# Editing a nanobody against a UrcA family protein

The target was a UrcA family protein from Rhizobiales bacterium UBA3134, possibly a single domain of it: MLVMCLPSVALADREKADMCAVSLQADAKRIYEEVVPSVAASTNIKRIARRQAKLLARAGKIDSANAVASTLQARTCLRLARPGR

The starting binder was a nanobody (VHH) of 117 residues: QVQLVESGGGLVQAGDSLRLSCAASGRTSSIFSMGWFRQAPGKERERVASINVSTGITDYADSVKGRFTISRDNAKRTLYLQMNTLKPEDTAVYYCAALTYDGDMYWGQGTQVTVSS

A model of the two together, with the target as the first chain:
Amino acid sequence: MLVMCLPSVALADREKADMCAVSLQADAKRIYEEVVPSVAASTNIKRIARRQAKLLARAGKIDSANAVASTLQARTCLRLARPGR
Amino acid sequence: QVQLVESGGGLVQAGDSLRLSCAASGRTSSIFSMGWFRQAPGKERERVASINVSTGITDYADSVKGRFTISRDNAKRTLYLQMNTLKPEDTAVYYCAALTYDGDMYWGQGTQVTVSS
């Protein structure tokens, strides 16, 4: 249960990322919201973001035609949620 | 360097309105987005509303949509939060925040809002 040791530093990085995300387009915003809670514990944000975008597209919650572009847009803000960034 | 100073907090009754202000000074041209956060006793600080400075695009937490409005006066470099239909759950210290293009985040010292039933 290593995850329980993630501290308030991750919250501060999350606040910065949320301020970046204010102008994300709707699909990118949806991907951002699904992924951002997991970013502090993840070693591969790119893979998680792609996986979540595929799941959202299959559920009809984002446009599959724009999923790659929307994922790239979401990642520009997700990287700010990492510790020490 | 950016300095932020909040004002407008106070004690109000449920159902009242209140307007918070945040005066920004220093290198304000470097600001990418501004926002309001709040922290209630015993809770983690949460984002309330934010605005992209150049585009004016806004975003709100679900708990305040339809009741709160964020806006900015570019000439005065002042951020506002209009809070309508206040509830006891809105009781918190409210913080103004700014994110710069360099990725730096700046905070005010906060203003207390207390909503009694």
């Amino acid at each position: 249960m290593l995850v329980m040791c993630l501290p308030s530093v991750a919250l501060a990085d999350r606040e910065k990322a949320d301020m970046c995300a204010v102008s994300l387009q709707a699909d990118a915003k949806r991907i951002y919201e699904e992924v951002v809670p997991s970013v502090a514990a993840s070693t591969n944000i790119k893979r998680i973001a792609r996986r979540q975008a595929k799941l959202l597209a299959r559920a009809g919650k984002i446009d599959s035609a724009n999923a790659v572009a929307s994922t790239l847009q979401a990642r520009t803000c997700l990287r700010l949620a990492r510790p020490g960034r | 360097q950016v300095q932020l100073v909040e004002s407008g907090g106070g004690l109000v009754q449920a159902g009242d309105s209140l307007r918070l202000s945040c005066a920004a000074s220093g290198r304000t041209s470097s600001i990418f987005s501004m926002g309001w956060f709040r922290q209630a006793p015993g809770k983690e600080r949460e984002r309330v509303a934010s605005i992209n400075v150049s585009t004016g695009i806004t975003d709100y937490a679900d708990s305040v949509k339809g009741r709160f409005t964020i806006s900015r006066d570019n000439a005065k470099r002042t951020l506002y939060l209009q809070m309508n239909t206040l509830k006891p759950e809105d009781t918190a210290v409210y913080y103004c925040a700014a994110l710069t293009y360099d990725g730096d985040m700046y905070w005010g010292q906060g203003t207390q809002v207390t909503v009694s039933s």

Residues are numbered sequentially along each chain, with no antibody numbering scheme. Nothing was tested at the bench: all structures and all changes in binding came from computation.

The site lay on the target's helices. The binder's third loop, CDR3, rested Leu99 and Met105 against the target's stretch from Glu15 to Cys20, while its Gly103 made a backbone hydrogen bond to target Lys16. From CDR1, Phe32 touched target Cys20 and Ser33 hydrogen-bonded to the backbone of target Met19. CDR2 covered target Val22 and Ser23 and formed a salt bridge from Asp59 to target Lys29. Framework residues met target Leu11, Glu15 and Met19. The starting design served as the current lead until a candidate outranked it.

1. Asparagine in place of the binder's Ser50, in CDR2, was predicted to weaken binding greatly. Serine had rested against target Val22. Asparagine reached target Met19 as well, but binder Ile57 lost its contact with target Ser23. A polar amide may have been a poor match for these two nonpolar neighbours, and the edit was dropped.

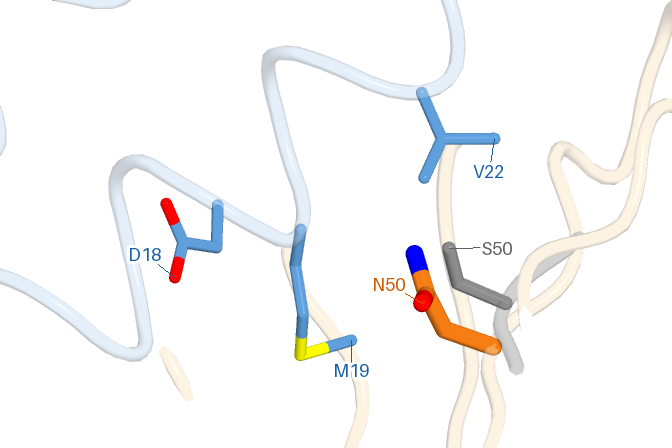
Asparagine in place of binder Ser50 near target Asp18, Met19 and Val22, with the old side chain gray, the new one orange and target residues blue. In every panel, a dashed line is a polar contact in that particular model; the discussion ignores those that don't recur across predictions.

2. With glutamine in place of Gly35, in the binder's CDR1, the candidate was expected to be a much weaker binder. Glycine had only grazed target Met19, and the edited nanobody could not be placed on the target with confidence. Glycine has no side chain, so glutamine may have needed room that was not there.

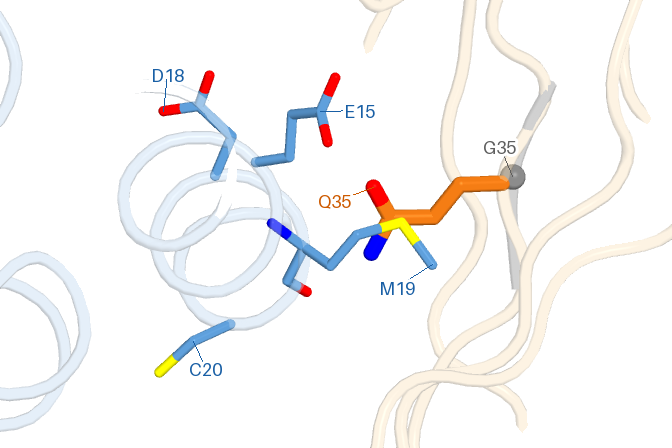
Glutamine in place of binder Gly35, overlaid on the earlier pose, with target Glu15, Asp18, Met19 and Cys20.

3. Histidine in place of the binder's CDR2 residue Asp59 was predicted to impair binding severely. Aspartate had formed the salt bridge to target Lys29, whereas the histidine candidate had no reliable binding pose. Histidine cannot supply a negative charge, which suggested that the charge pairing mattered.

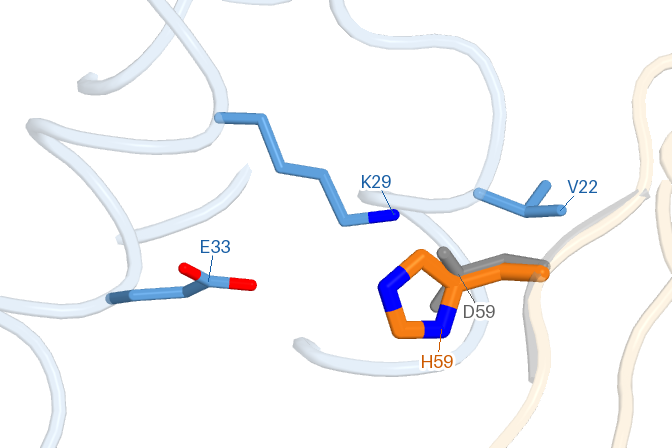
Histidine in place of binder Asp59, overlaid on the earlier pose, with target Val22, Lys29 and Glu33.

4. Aspartate in place of binder Ser50 was predicted to weaken binding sharply. Where serine had touched target Val22, no dependable arrangement emerged for aspartate. A carboxylate is costly to bury beside nonpolar groups, and the nearby target Asp18 could have repelled it.

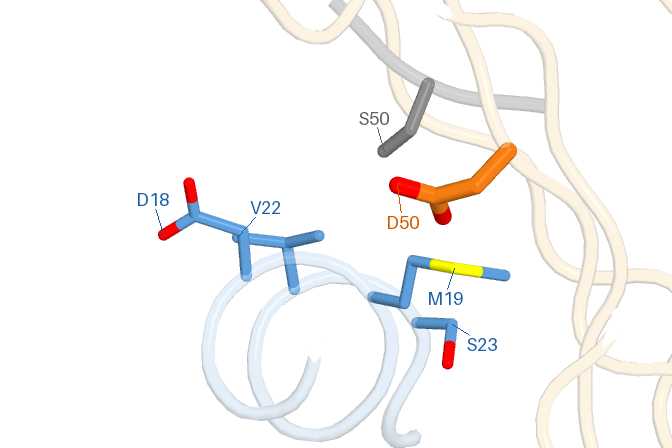
Aspartate in place of binder Ser50, with target Asp18, Met19, Val22 and Ser23.

5. This candidate combined isoleucine in place of Met34 in the binder's CDR1 with tyrosine in place of both Ala97 and Leu99 in CDR3. It was expected to be a far weaker binder. Met34 and Ala97 had only brushed target Met19, while Leu99 had nestled against target Lys16, Met19 and Cys20. The new complex was too uncertain to interpret. Two added rings might have crowded the interface, but no single edit could be blamed.

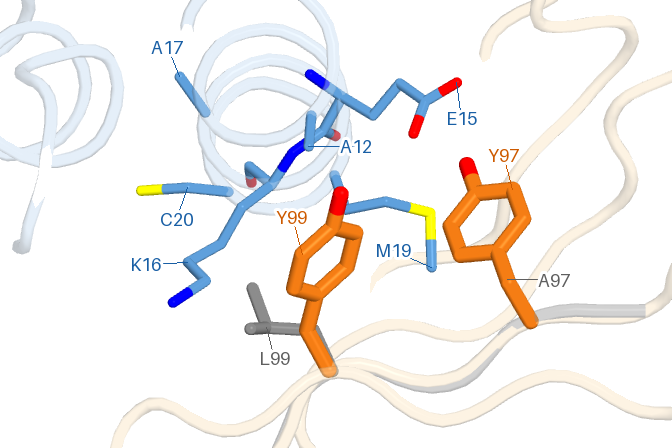
Tyrosines in place of binder Ala97 and Leu99, overlaid on the earlier pose, with target residues including Glu15, Lys16, Met19 and Cys20.

6. Leucine in place of Ser33, in the binder's CDR1, was predicted to impair binding heavily. Serine had hydrogen-bonded to the backbone of target Met19, and with leucine the model found no convincing pose. Leucine is larger and has no hydroxyl, so both crowding and loss of the bond were plausible causes.

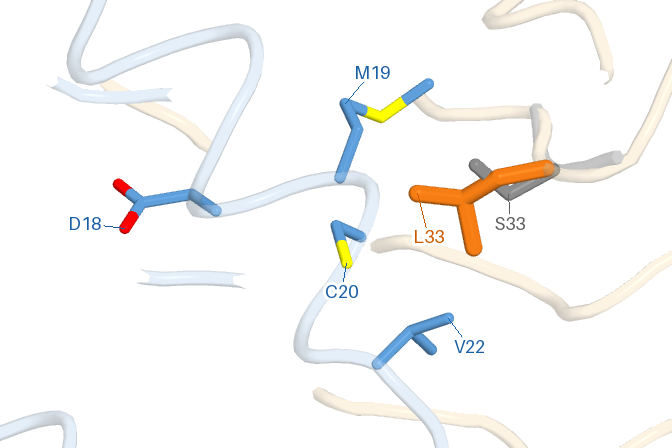
Leucine in place of binder Ser33, overlaid on the earlier pose, with target Asp18, Met19, Cys20 and Val22.

7. A much weaker binder was expected with phenylalanine in place of the nanobody's Met34. Both side chains made only glancing contact with target Met19, but elsewhere binder Ile57 lost target Ser23 and binder Leu99 lost target Lys16. This position usually points into a nanobody's core, so the ring may have acted indirectly by shifting the loops.

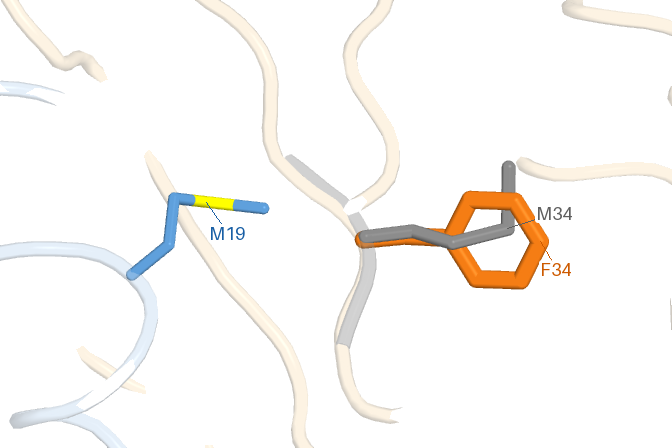
Phenylalanine in place of binder Met34 near target Met19, with the old binder overlaid on the new pose.

8. Tryptophan in place of binder Ser33 was predicted to weaken binding greatly. The serine that had bonded to the backbone of target Met19 was gone, and no trustworthy pose was found. A large double ring probably could not fit where a small hydroxyl had approached the helix so closely.

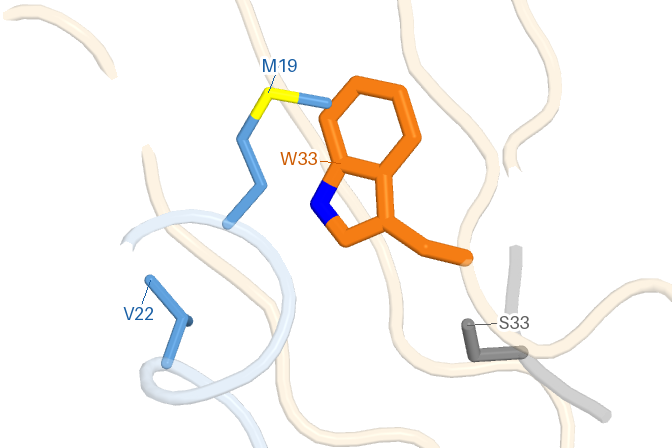
Tryptophan in place of binder Ser33, with target Met19 and Val22.

9. Lysine in place of Ile57, in the binder's CDR2, was predicted to strengthen binding. Isoleucine had leaned on target Ser23, whereas lysine hydrogen-bonded to the backbone of target Leu24. Target Ser23 also gained a contact with binder Phe32 and lost most of its contact with binder Asn52. Lysine's long, flexible chain ends in a hydrogen-bond donor, which may have suited this spot better than a branched hydrocarbon. This candidate became the current lead.

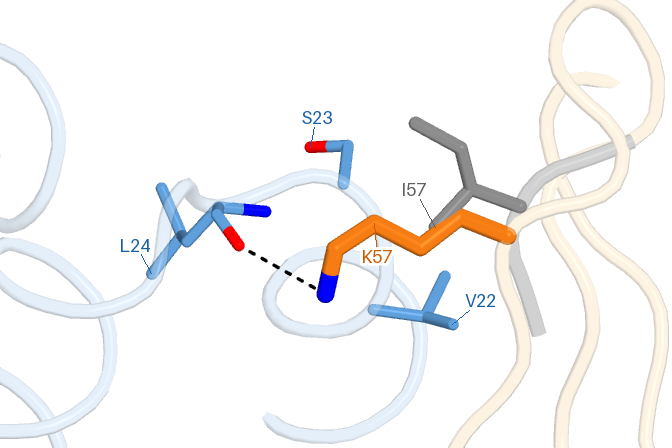
Lysine in place of binder Ile57, with target Val22, Ser23 and Leu24.

10. Three binder edits came together: valine in place of Ser33, arginine in place of Lys57, and arginine in place of Asp104 in CDR3. They were predicted to impair binding. Valine lay against target Met19 and Val22 but lacked serine's hydrogen bond. Arg57 kept the bond to target Leu24, position 104 had no lasting target contact before or after, and binder Asn52 gained a hydrogen bond to target Ser23. The loss at position 33 was a reasonable suspect, though it was not isolated. The current lead stood.

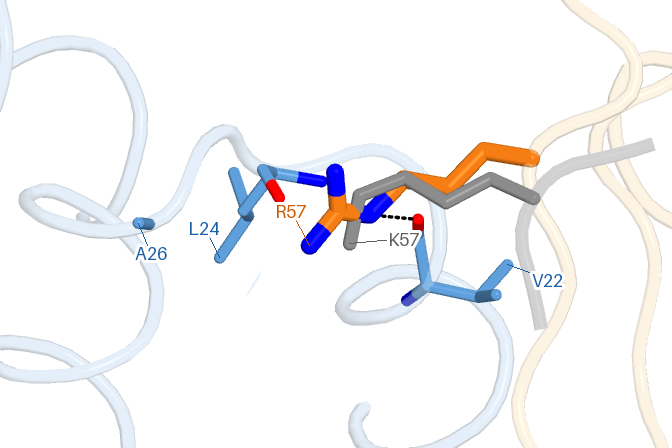
Arginine in place of binder Lys57, with target Val22, Leu24 and Ala26.

11. Tyrosine in place of binder Asp59 gave a candidate expected to be a far weaker binder. Its position on the target was uncertain, and it lacked the carboxylate that had paired with target Lys29. As with histidine, a ring apparently could not stand in for the small acidic side chain.

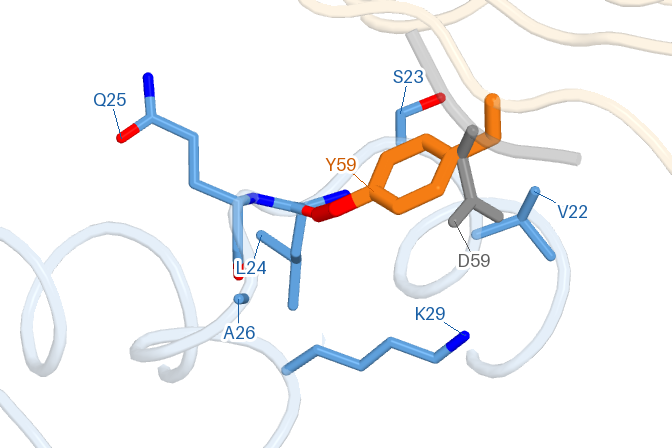
Tyrosine in place of binder Asp59, with target Val22 through Ala26 and Lys29.

12. Tyrosine in place of binder Ser33 was predicted to impair binding severely. No reliable complex emerged to compare with serine's bond to target Met19. Tyrosine also carries a hydroxyl, but at the far end of a ring, so length and bulk probably mattered as much as the chemical group.

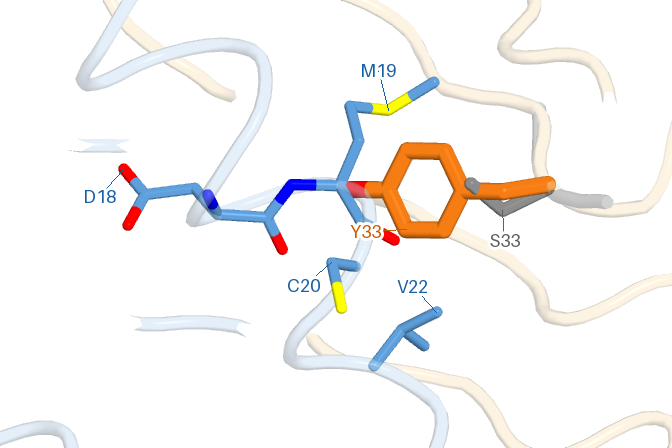
Tyrosine in place of binder Ser33, overlaid on the earlier pose, with target Asp18, Met19, Cys20 and Val22.

13. The binder received proline in place of Ile51 in CDR2, tyrosine in place of Lys57, and phenylalanine in place of Leu99. The set was predicted to weaken binding greatly. Ile51 had skimmed target Val22, Lys57 had bonded to target Leu24, and Leu99 had contacted target Lys16, Met19 and Cys20. The candidate could not be placed confidently. Proline can disrupt a strand and either ring could have fitted poorly, so the cause stayed unresolved.

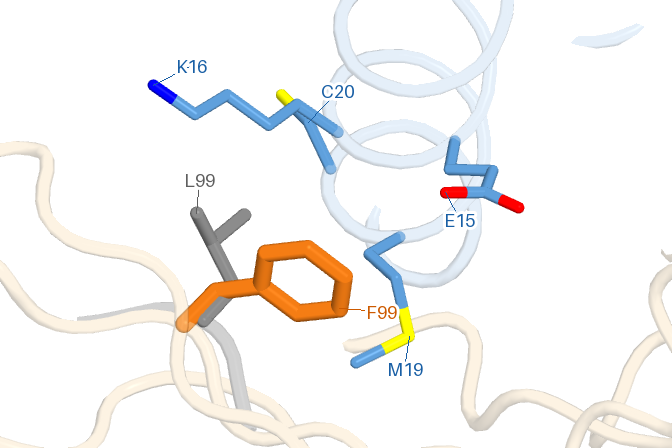
Phenylalanine in place of binder Leu99, overlaid on the earlier pose, with target Glu15, Lys16, Met19 and Cys20.

14. Phenylalanine in place of Asn52, in the binder's CDR2, was predicted to improve binding. In the current lead, asparagine had hardly reached target Val22 and Ser23, whereas phenylalanine settled against both. Its broad nonpolar face probably covered surface that the short amide had left exposed. This candidate, carrying Lys57 and Phe52, became the current lead.

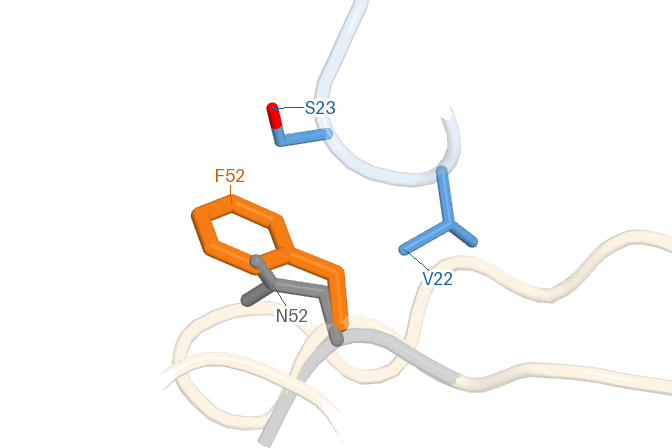
Phenylalanine in place of binder Asn52, with target Val22 and Ser23.

15. Serine in place of Phe32, glycine in place of Ser54 in CDR2, and serine in place of Gly103 were together predicted to leave binding about the same. Binder position 32 gave up its contacts with target Cys20 and Ser23, and position 54 had no persistent contact either way. Ser103 kept the bond to target Lys16, which used the binder's backbone. Either Phe32 contributed little or another edit offset its loss. These edits were not carried forward.

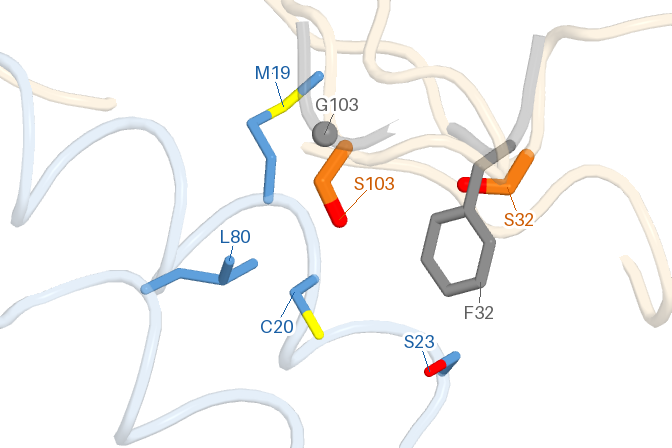
Serines in place of binder Phe32 and Gly103, with target Met19, Cys20, Ser23 and Leu80.

16. With serine in place of Gly35, leucine in place of Phe52, and valine in place of Ala98 in CDR3, the nanobody was expected to be a much weaker binder. Gly35 and Ala98 had lain just within reach of target Met19, and Phe52 had covered target Val22 and Ser23. No credible pose remained. Enlarging two small residues near Met19, or removing the ring, could have been responsible.

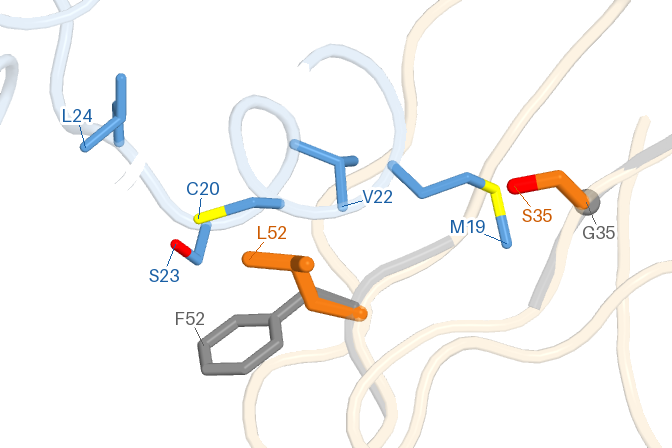
Leucine in place of binder Phe52 and serine in place of Gly35, overlaid on the earlier pose, with target Met19, Cys20, Val22, Ser23 and Leu24.

17. Leucine in place of Ser50, glycine in place of Lys57, and arginine in place of Gly103 were jointly predicted to strengthen binding. Binder Leu50 contacted target Asp18 and Met19 in addition to Val22. Gly57 gave up the bond to target Leu24 and only grazed Val22. Arg103 kept the backbone bond to target Lys16 and also reached target Leu80. In the binder's framework, Arg47 came to rest against target Asp18 and formed a salt bridge with it. Broader nonpolar contact and the new charge pair may have outweighed the lost bond, although no edit could be credited alone. All three entered the current lead, alongside Phe52.

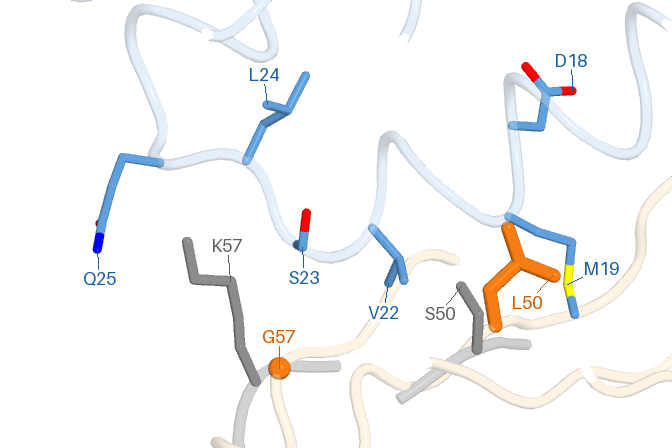
Leucine in place of binder Ser50 and glycine in place of Lys57, with target residues including Asp18, Met19, Val22 and Leu24.

18. Aspartate in place of binder Ser33 was predicted to weaken binding. It touched target Met19 and Val22, but the hydrogen bond to the Met19 backbone disappeared. Binder Arg47 also lost its close packing against target Asp18 and sat near the like-charged target Arg14. A charged carboxylate cannot donate a hydrogen bond as serine's hydroxyl can, which may explain the loss. The current lead was unchanged.

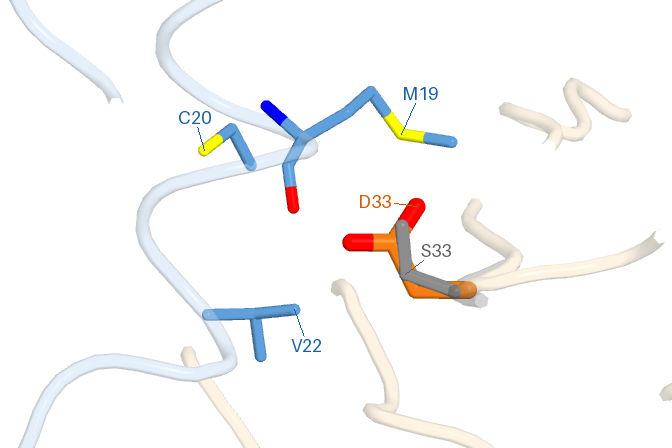
Aspartate in place of binder Ser33, with target Met19, Cys20 and Val22.

19. Arginine in place of binder Leu50 was predicted to impair binding greatly. The nanobody adopted a different pose, in which leucine's contacts with target Asp18, Met19 and Val22 gave way to a salt bridge with Asp18 and a close approach to the positive target Arg14. The new charge pair apparently did not make up for the lost nonpolar fit and the nearby repulsion, and the edit was dropped.

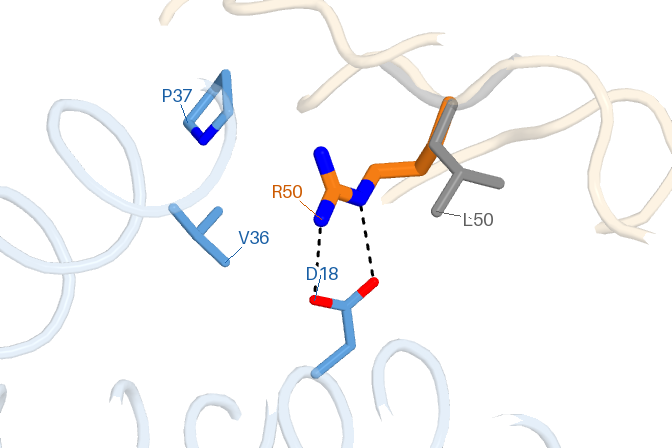
Arginine in place of binder Leu50, with the old binder overlaid on the new pose and target Asp18, Val36 and Pro37.

Candidate 17 was the best design overall. It had a confidently modelled interface and was expected to be a far stronger binder than the starting nanobody. It carried leucine in place of Ser50, phenylalanine in place of Asn52, glycine in place of Ile57, and arginine in place of Gly103.

Its sequence was: QVQLVESGGGLVQAGDSLRLSCAASGRTSSIFSMGWFRQAPGKERERVALIFVSTGGTDYADSVKGRFTISRDNAKRTLYLQMNTLKPEDTAVYYCAALTYDRDMYWGQGTQVTVSS

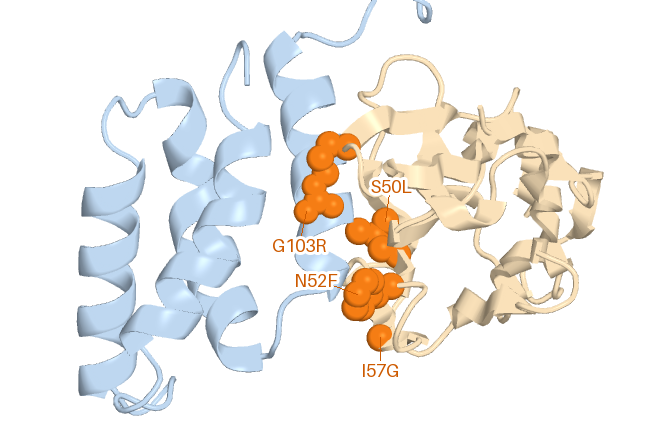
The whole final complex, with the target pale blue, the binder pale orange and the side chains that differ from the start as orange spheres.

For this target, the predictions favored nonpolar cover over the helix surface around Met19 and Val22. Binder Phe37, Leu50, Leu99 and Met105 surrounded target Met19, and Phe52 covered target Val22 and Ser23. The case for Phe52 rested on a single edit, while that for Leu50 came from a combination. Asparagine, aspartate and arginine at position 50 were all strongly disfavored.

The predictions also favored specific polar partners. Binder position 33 did best as serine, whose small hydroxyl could reach the backbone of target Met19. Position 59 did best as aspartate opposite target Lys29, even though target Glu33 lay close by. Binder Arg45 and Arg47 paired with target Glu15 and Asp18, and Trp107 lay against Glu15, though none of these three was edited. Binder positions 57 and 103 appeared more tolerant, with the backbone bond from 103 to target Lys16 present for glycine, serine and arginine alike.

The changes to avoid, by these predictions, were bulk or a lost hydroxyl at binder position 33, rings at 59, phenylalanine at 34 and glutamine at 35. Larger side chains at 97 to 99 also fared badly, although they were only tried together with other edits.